# An antibody Fv against an actinomycete ankyrin repeat protein

The surface this antibody covered, on an ankyrin repeat domain-containing protein from Actinomycetes, was a spread of short helices and loops, with acidic side chains lying beside small hydrophobic patches. All structures and effects on binding here came from a prediction model, with nothing measured at the bench.

Target sequence: MNSDLSPTHSAVELGNLVELHRLLLAGADVHEEHDGLTLLHAAVDAEIDSHTQTGKPLHVDATALLLAHGADPQRKSGGGSGVSAHHMAFVSGHWLACALFEAWTARSQSGS

Starting Fv: VH: EVQLQQSGAELVRPGALVKLSCKASGFTFTSFYMHWVKQRPEQGLEWIGRIKPLAGRTIYDPKFQGKASITADTSSNTAYLQLSSLTSEDTAVYYCARSDPLSPINAFDYWGQGTSVTVSS VL: DIQMTQSPASLSVSVGETVTITCRASENINNQLAWYQQKQGKSPQLLVYAASNLLDGVPSRFSGSGSGTQYSLKINSLQSEDFGNYYCQHFNLGSPSTFGGGTKLEIK

Structure prediction before any mutation:
């Protein structure tokens, strides 16, 4: 494990949802980038890799937690020059994250 | 300038183990995936697997699980491919390549020069 | 598991001719397809990404097209430096990558 990972990015990469939740409640920046990755990008990336490597069902628990704390699936990485987490989910085949982002965006626009 | 500098040619015996290196420069190593690709003489390209160096997280083609092990050292910006239990089927040129998961390109835009591995009794 | 069927396996053509190489995917790959050129003794080089986008610096005589399961690379007015091997690739960030079997383009 690279020791340069932030505590929040480390929690996402390890799937440590308890720690991720604690850090976000304590004021961690939900839009934090580490080497160009937002927390939401890192979550989508880790979720699809875990599914591919293990064959376990695809899940969105880290992704959903980040959305609940205000992460924006349309926010482009790299100060706007990169791609969004929604785009990454699409090109990686993370259909469940795509479905979540679409439903989330529709509900937010309707005055949730 | 982006560069992927691979280690030198290897001549090894069957049953041995070899570890190949791919040193990156000219870009932020931890922002990219590092891929390994095999090409046997007069044959096509076979993707072996890739690593996200920052997390150490890997994905392999099922054909190479148990044969290949991919690692990275972020302090030296180097990716490694270890091949075990070598046979004549492992005689090939091995390439490293990068991809930027955050780029619209989303392809292997830079490749190393290749490392020749010859397994000979 | 996505399989890429590339054809033809080889072509013998003259300078100035137009060449089309095809790749068929076993399922819809949503334009997640790249084309590479490999000249003898060299590493592969990216030509086209996302099915139809030409990488900067690649001559305009190259073009990629297709959608769904059917994709093509076209080379107009073939030049002597275009001979070599061509590969298509399905690249999805979350799954193993798959290359087509390759097309050897030889001078007639």
């Amino acid at each position: 494990m690279n020791s340069d990972l932030s505590p929040t990015h480390s929690a996402v990469e390890l799937g440590n949802l308890v720690e991720l939740h604690r850090l976000l409640l304590a004021g961690a920046d939900v839009h934090e980038e580490h080497d160009g990755l937002t927390l939401l990008h890192a979550a989508v990336d880790a979720e699809i890799d875990s599914h591919t490597q293990t064959g376990k069902p695809l899940h969105v628990d880290a992704t959903a937690l980040l959305l609940a704390h205000g992460a924006d699936p349309q926010r482009k990485s790299g100060g706007g020059s990169g791609v969004s987490a929604h785009h990454m989910a699409f090109v990686s085949g993370h259909w469940l994250a795509c479905a979540l982002f679409e439903a989330w965006t529709a509900r937010s626009q309707s005055g949730s | 300038e982006v560069q992927l500098q691979q280690s030198g040619a290897e001549l090894v015996r069957p049953g041995a183990l070899v570890k190949l290196s791919c040193k990156a420069s000219g870009f932020t190593f931890t922002s990219f995936y590092m891929h390994w690709v095999k090409q046997r003489p007069e044959q096509g390209l076979e993707w072996i697997g890739r690593i996200k160096p920052l997390a150490g997280r890997t994905i392999y083609d099922p054909k190479f699980q148990g044969k290949a092990s991919i690692t990275a050292d972020t302090s030296s910006n180097t990716a490694y491919l270890q091949l075990s239990s070598l046979t004549s089927e492992d005689t090939a040129v091995y390439y490293c390549a990068r991809s930027d998961p955050l780029s619209p390109i989303n392809a292997f835009d830079y490749w190393g020069q290749g490392t020749s591995v010859t397994v000979s009794s | 598991d996505i399989q890429m069927t590339q054809s033809p396996a080889s072509l013998s053509v003259s300078v100035g001719e137009t060449v089309t190489i095809t790749c068929r995917a076993s399922e819809n790959i949503n334009n997640q397809l790249a084309w590479y050129q490999q000249k003898q003794g060299k590493s592969p080089q990216l030509l086209v990404y996302a099915a139809s986008n030409l990488l900067d610096g690649v001559p305009s005589r190259f073009s990629g097209s297709g959608s769904g399961t059917q994709y093509s690379l076209k080379i107009n007015s073939l030049q002597s430096e275009d001979f070599g091997n061509y590969y298509c690739q399905h690249f999805n960030l979350g799954s193993p990558s798959t290359f087509g079997g390759g097309t050897k383009l030889e001078i007639k």

Numbering runs sequentially along each chain, without an antibody scheme. I label binder residues heavy-chain or light-chain, and call the best design so far the parent.

## The heavy-chain loops and the acidic face

Here's my read on trial 1, heavy-chain Leu54 to Arg, Ala55 to Ser and Pro101 to Phe: probably no real difference in predicted affinity. In CDR-H2, the arginine traded leucine's contacts with target Asn2 and His34 for salt bridges to Asp4 and Asp35. The phenylalanine reached target Leu37, but heavy-chain Thr74 lost a hydrogen bond. Gains and losses perhaps cancelled, and the parent stayed.

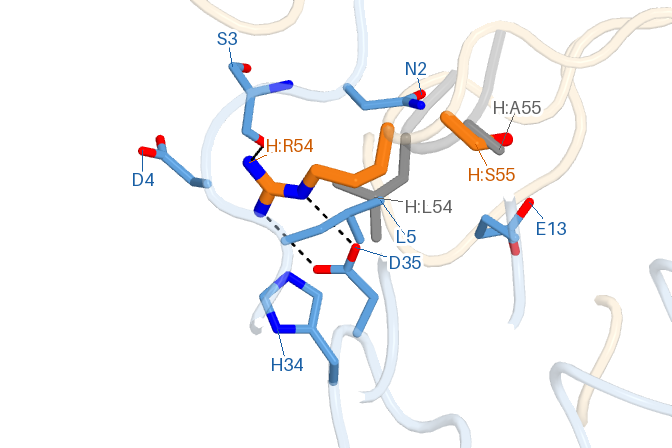
Heavy-chain Leu54 to Arg and Ala55 to Ser near target Asp4, Leu5, Glu13 and Asp35, with old side chains gray, new ones orange and target residues blue. In every panel, a dashed line is a polar contact in that particular model; the text counts only contacts that most of the models share.

Predicted affinity after trial 2, heavy-chain Tyr33 to Phe, Leu54 to Val and Leu102 to Trp with light-chain Ser95 to Glu, stood below the parent's. Phenylalanine lacked the hydroxyl that had bonded to target Asp45, and valine kept only target Leu5. The tryptophan in CDR-H3 found new partners, including target Met88, but gave up Gly36 and His41.

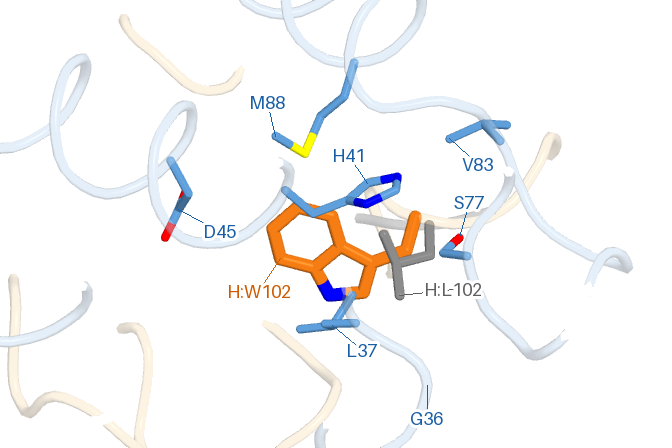
Heavy-chain Leu102 to Trp among target Leu37, His41, Asp45 and Met88.

Trial 3 swapped in heavy-chain Ser31 to Arg and Ala55 to Ser, and the Fv ended up a stronger predicted binder. The arginine lay against target Asp35, replacing a hydrogen bond to its backbone, while the serine only grazed Glu13. Heavy-chain Lys52 moved a salt bridge from target Glu13 to Asp49. Added positive charge may have suited this acidic surface, though neither mutation was isolated. Both were carried forward.

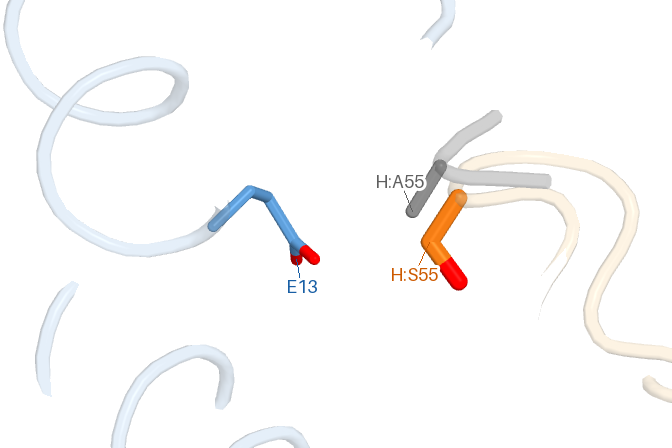
Heavy-chain Ala55 to Ser beside target Glu13.

With heavy-chain Arg50 to Tyr, Thr58 to Ala and Leu102 to Phe and light-chain Ser95 to Asp applied in trial 4, predicted binding was sharply reduced. The arginine's salt bridge to target Asp49 vanished, as did a backbone hydrogen bond to Gln53. The phenylalanine reached target Met88 but left Gly36. Removing a positive charge and adding a negative one plausibly hurt against so many carboxylates.

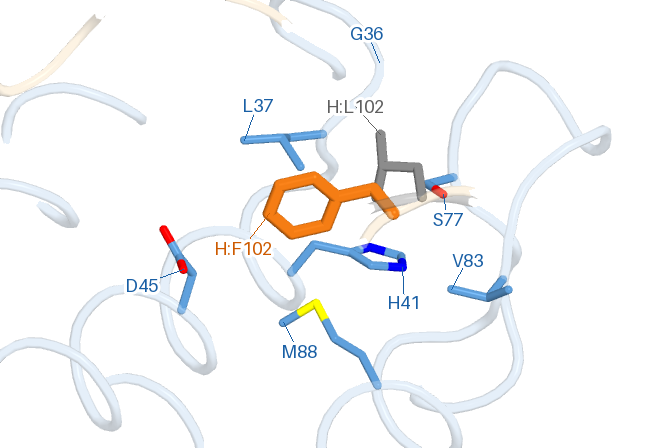
Heavy-chain Leu102 to Phe near target Gly36, Leu37, His41 and Met88.

## The light-chain side and its heavy-chain neighbours

My read on trial 5, heavy-chain Tyr33 to Arg and Pro104 to Gln with light-chain Leu93 to Tyr, was a probable loss in predicted affinity. The arginine did make a salt bridge with target Asp45. However, the glutamine loosened proline's hold on target Val83, and the tyrosine lost both Ser92 and a backbone hydrogen bond to Val91. A new ion pair was apparently not enough.

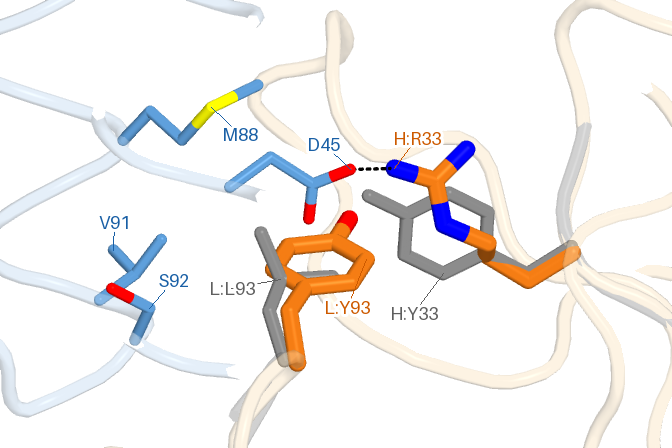
Light-chain Leu93 to Tyr and heavy-chain Tyr33 to Arg, with target Asp45, Val91 and Ser92.

After trial 6, heavy-chain Thr30 to Ile and Leu54 to Met with light-chain Gly94 to Ile, computed affinity stood far below the parent's. Threonine's hydrogen bond to target Asp35 went, and methionine abandoned Leu5 and His34. The light-chain isoleucine gained contacts around target Ile48 but lost glycine's backbone bond to Thr52. Glycine permits unusual backbone angles, so replacing it may have strained CDR-L3.

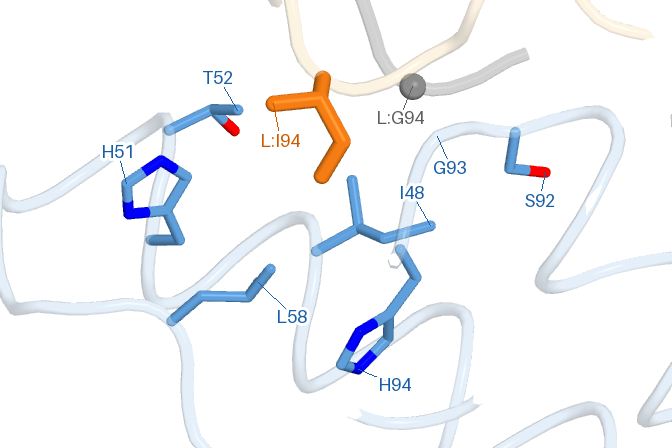
Light-chain Gly94 to Ile near target Ile48, Thr52, Leu58 and His94.

Swapping in heavy-chain Phe29 to Ser and Pro104 to Glu with light-chain Ser95 to Phe, in trial 7, gave a stronger predicted binder. Where serine had merely brushed target Thr52, the ring settled against Ile48, His51 and Gly93. Heavy-chain Asn106 and light-chain Phe91 also closed on target Val91. The two heavy-chain substitutions made little contact, so added burial was a plausible, unproven explanation. All three entered the parent.

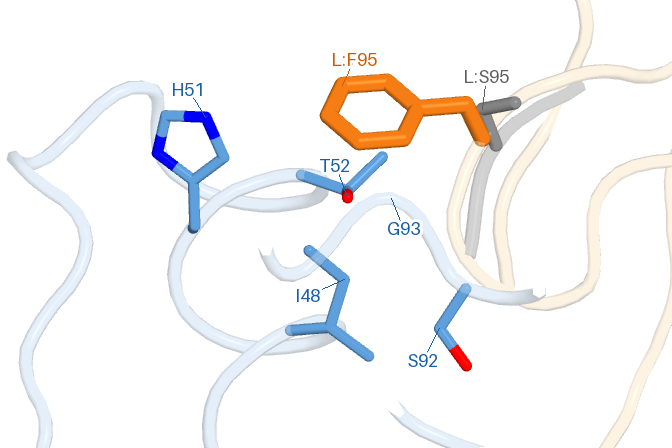
Light-chain Ser95 to Phe beside target Ile48, His51 and Gly93.

## CDR-H3 and CDR-H2

With heavy-chain Asp100 to Asn and Asn106 to Pro applied in trial 8, modelled binding was reduced. Neither residue at the first position engaged the target. Proline lost asparagine's contact with target Val91, and light-chain Gln32 and Phe91 lost interactions there too, suggesting that a reshaped CDR-H3 disturbed its neighbours.

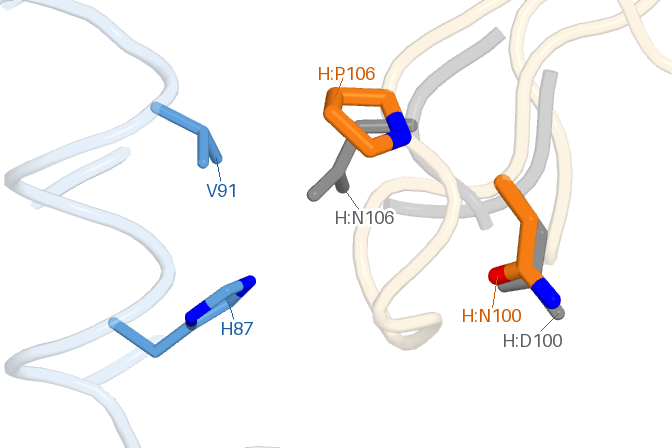
Heavy-chain Asn106 to Pro and Asp100 to Asn, with target His87 and Val91.

Here's my read on trial 9, heavy-chain Thr30 to Ala, Leu54 to Arg and Pro101 to Phe: probably a loss in predicted affinity. The arginine left target Leu5 and His34 for His9, Glu13 and Leu37, and the phenylalanine met Leu37 and Met88. Alanine could not keep threonine's hydrogen bond to target Asp35, a possible cost shared with trial 6.

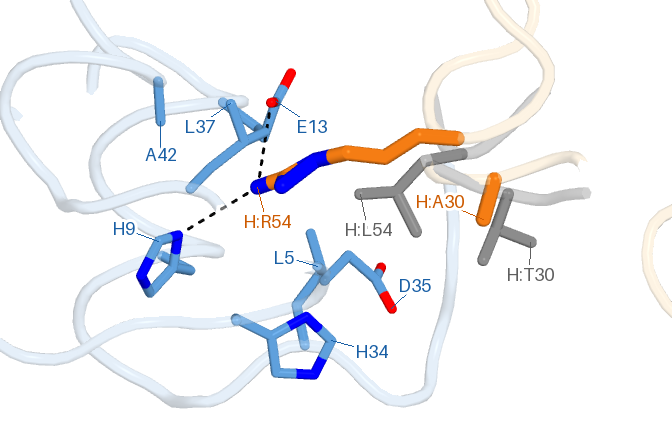
Heavy-chain Leu54 to Arg and Thr30 to Ala near target His9, Glu13 and Asp35.

Predicted affinity after trial 10, heavy-chain Lys52 to Phe, Leu54 to Arg and Ser55 to Val with light-chain Leu93 to Ala, stood above the parent's. Phenylalanine gave up lysine's salt bridges to target Asp45 and Asp49 but covered Leu37 and Asp45. The arginine stretched along target Leu5, His34, Asp35 and Leu37, hydrogen bonding to both His9 and His34. Valine filled in against target Leu5 and Glu13, while alanine kept only Ser92.

That same arginine had brought no gain in trials 1 and 9, so its new neighbours may have helped seat it. All four mutations were kept.

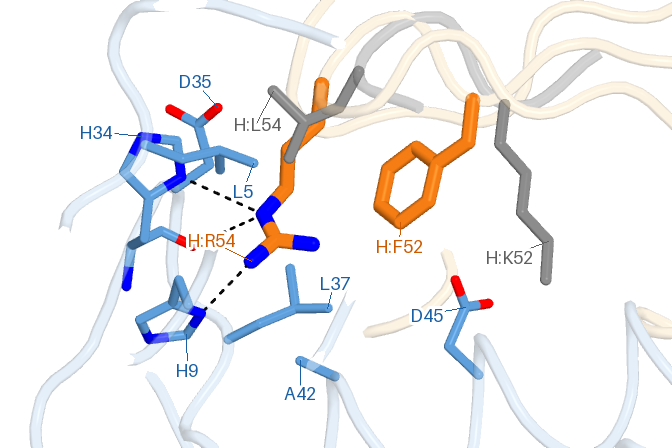
Heavy-chain Leu54 to Arg and Lys52 to Phe against target His9, His34, Leu37 and Asp45.

Trial 11 swapped in heavy-chain Arg31 to Asp and Val55 to Trp, leaving a far weaker predicted binder. The model could not place it reliably, so I could only reason from the parent. Aspartate would have faced target Asp35, like charge against like, and tryptophan might have crowded valine's space by target Leu5 and Glu13.

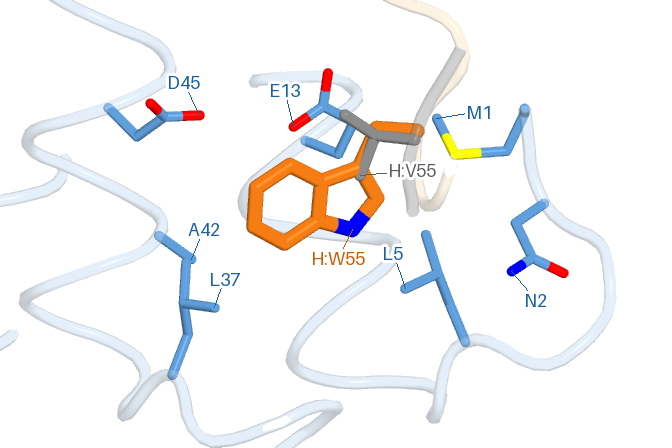
Heavy-chain Val55 to Trp, laid onto the parent's pose, near target Leu5 and Glu13.

With heavy-chain Tyr33 to Asn, Arg57 to Gln and Leu102 to Tyr applied in trial 12, expected binding was greatly reduced. Again, no trustworthy complex emerged. The arginine had bridged target Glu13, Asp45 and Asp49, which neutral glutamine could not do. Tyrosine's bond to target Asp45 and leucine's fit by His41 were also at stake.

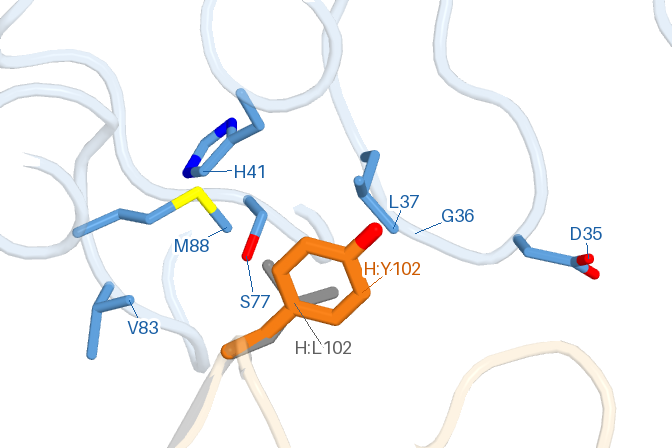
Heavy-chain Leu102 to Tyr, laid onto the parent's pose, among target Gly36, Leu37, His41 and Val83.

## The Leu5 and Leu37 patch and its surroundings

My read on trial 13, heavy-chain Phe52 to Tyr and Arg54 to Tyr, was a large loss in predicted affinity. The first tyrosine kept target Leu37 but lost Asp45. The second still covered target Leu5, His34 and Leu37, yet lacked arginine's hydrogen bonds to the histidines. Covering the patch seemed insufficient without them.

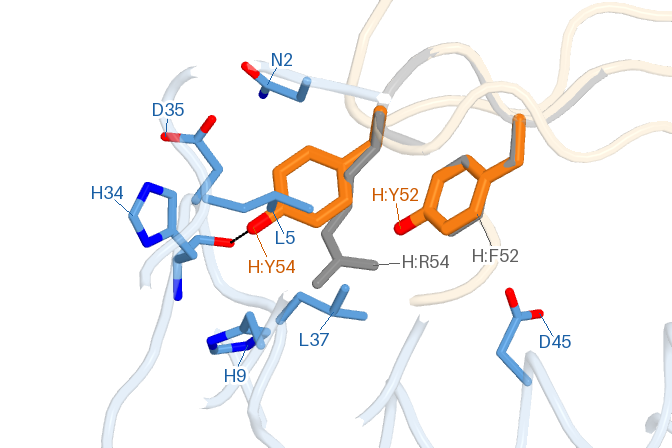
Heavy-chain Arg54 to Tyr and Phe52 to Tyr near target His9, His34, Leu37 and Asp45.

Computed affinity after trial 14, heavy-chain Arg54 to Ser and Val55 to Ser, stood below the parent's. The first serine hydrogen bonded to target Asn2 and Asp35, but neither reached Leu5, and the histidine bonds disappeared. These short side chains probably left the patch underfilled.

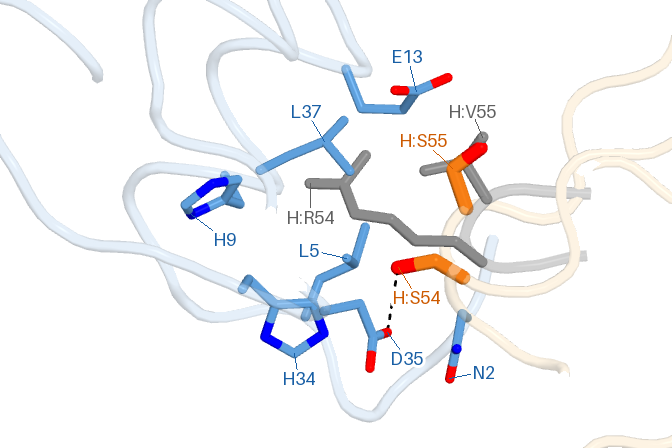
Heavy-chain Arg54 to Ser and Val55 to Ser near target Asn2, Leu5, Glu13 and Asp35.

Swapping in heavy-chain Phe52 to Asn with light-chain Gln32 to Tyr and Phe95 to Thr, in trial 15, made a much weaker predicted binder. Asparagine bonded to target Asp45 but uncovered Leu37, and heavy-chain Arg54 shifted from target Leu5 and His9 toward Glu13. The tyrosine added a bond to target Phe90's backbone. The light-chain phenylalanine had by now only skimmed target Thr52, as threonine did, so the CDR-H2 rearrangement seemed the likelier cost.

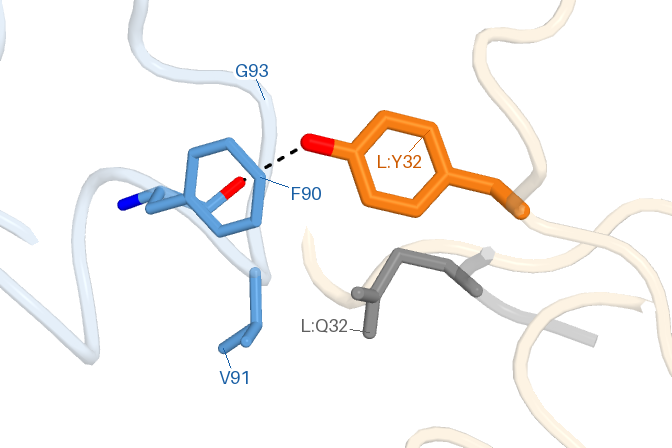
Light-chain Gln32 to Tyr beside target Phe90 and Val91.

With heavy-chain Thr58 to Leu, Pro101 to Leu and Leu102 to Val applied in trial 16, predicted binding fell steeply. The leucine replacing proline reached target Leu37, Asp45 and Met88, but the shorter valine lost Gly36, Leu37 and Ser77. Heavy-chain Arg31, Phe52 and Arg54 each lost an interaction too, suggesting that the disturbance spread beyond CDR-H3.

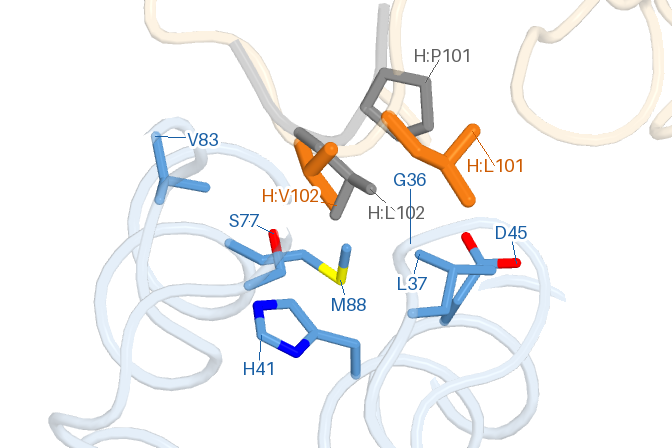
Heavy-chain Leu102 to Val and Pro101 to Leu among target Leu37, His41, Ser77 and Met88.

## The interface as a whole

The best design was the one from trial 10, confidently modelled and predicted to bind far better than the start. It carried heavy-chain Ser29, Arg31, Phe52, Arg54, Val55 and Glu104, with light-chain Ala93 and Phe95.

Final Fv: VH: EVQLQQSGAELVRPGALVKLSCKASGFTSTRFYMHWVKQRPEQGLEWIGRIFPRVGRTIYDPKFQGKASITADTSSNTAYLQLSSLTSEDTAVYYCARSDPLSEINAFDYWGQGTSVTVSS VL: DIQMTQSPASLSVSVGETVTITCRASENINNQLAWYQQKQGKSPQLLVYAASNLLDGVPSRFSGSGSGTQYSLKINSLQSEDFGNYYCQHFNAGFPSTFGGGTKLEIK

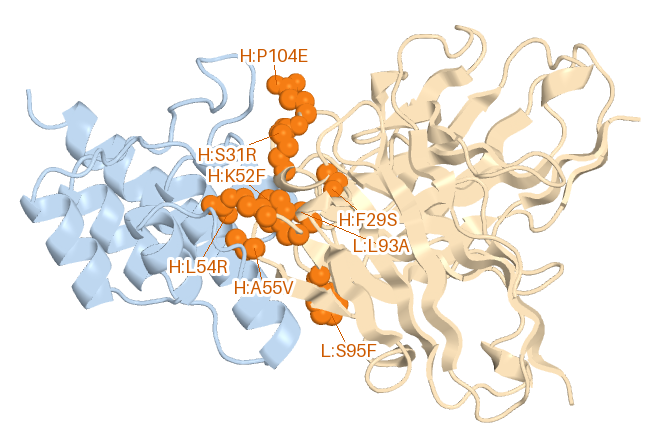
The final complex, with the target pale blue, the binder pale orange and side chains that differ from the start as orange spheres.

Mutations always came in groups, so these preferences are inferences. The predictions favored heavy-chain Arg50 and Arg57 against the target's Glu13, Asp45 and Asp49 cluster, with hydroxyls at heavy-chain Thr30 and Tyr33 for target Asp35 and Asp45. Over target Leu5 and Leu37, they favored hydrophobic heavy-chain Phe52 and Val55 flanking Arg54, long enough to bond to target His9 and His34. They also favored a medium-sized heavy-chain Leu102 by target His41, and a flexible light-chain Gly94 by target Thr52.

The predictions argued against placing an acid opposite target Asp35, stripping the arginines that faced the acidic cluster, or making heavy-chain Leu102 larger or smaller. Extra contacts at one position often failed to make up for established ones lost elsewhere.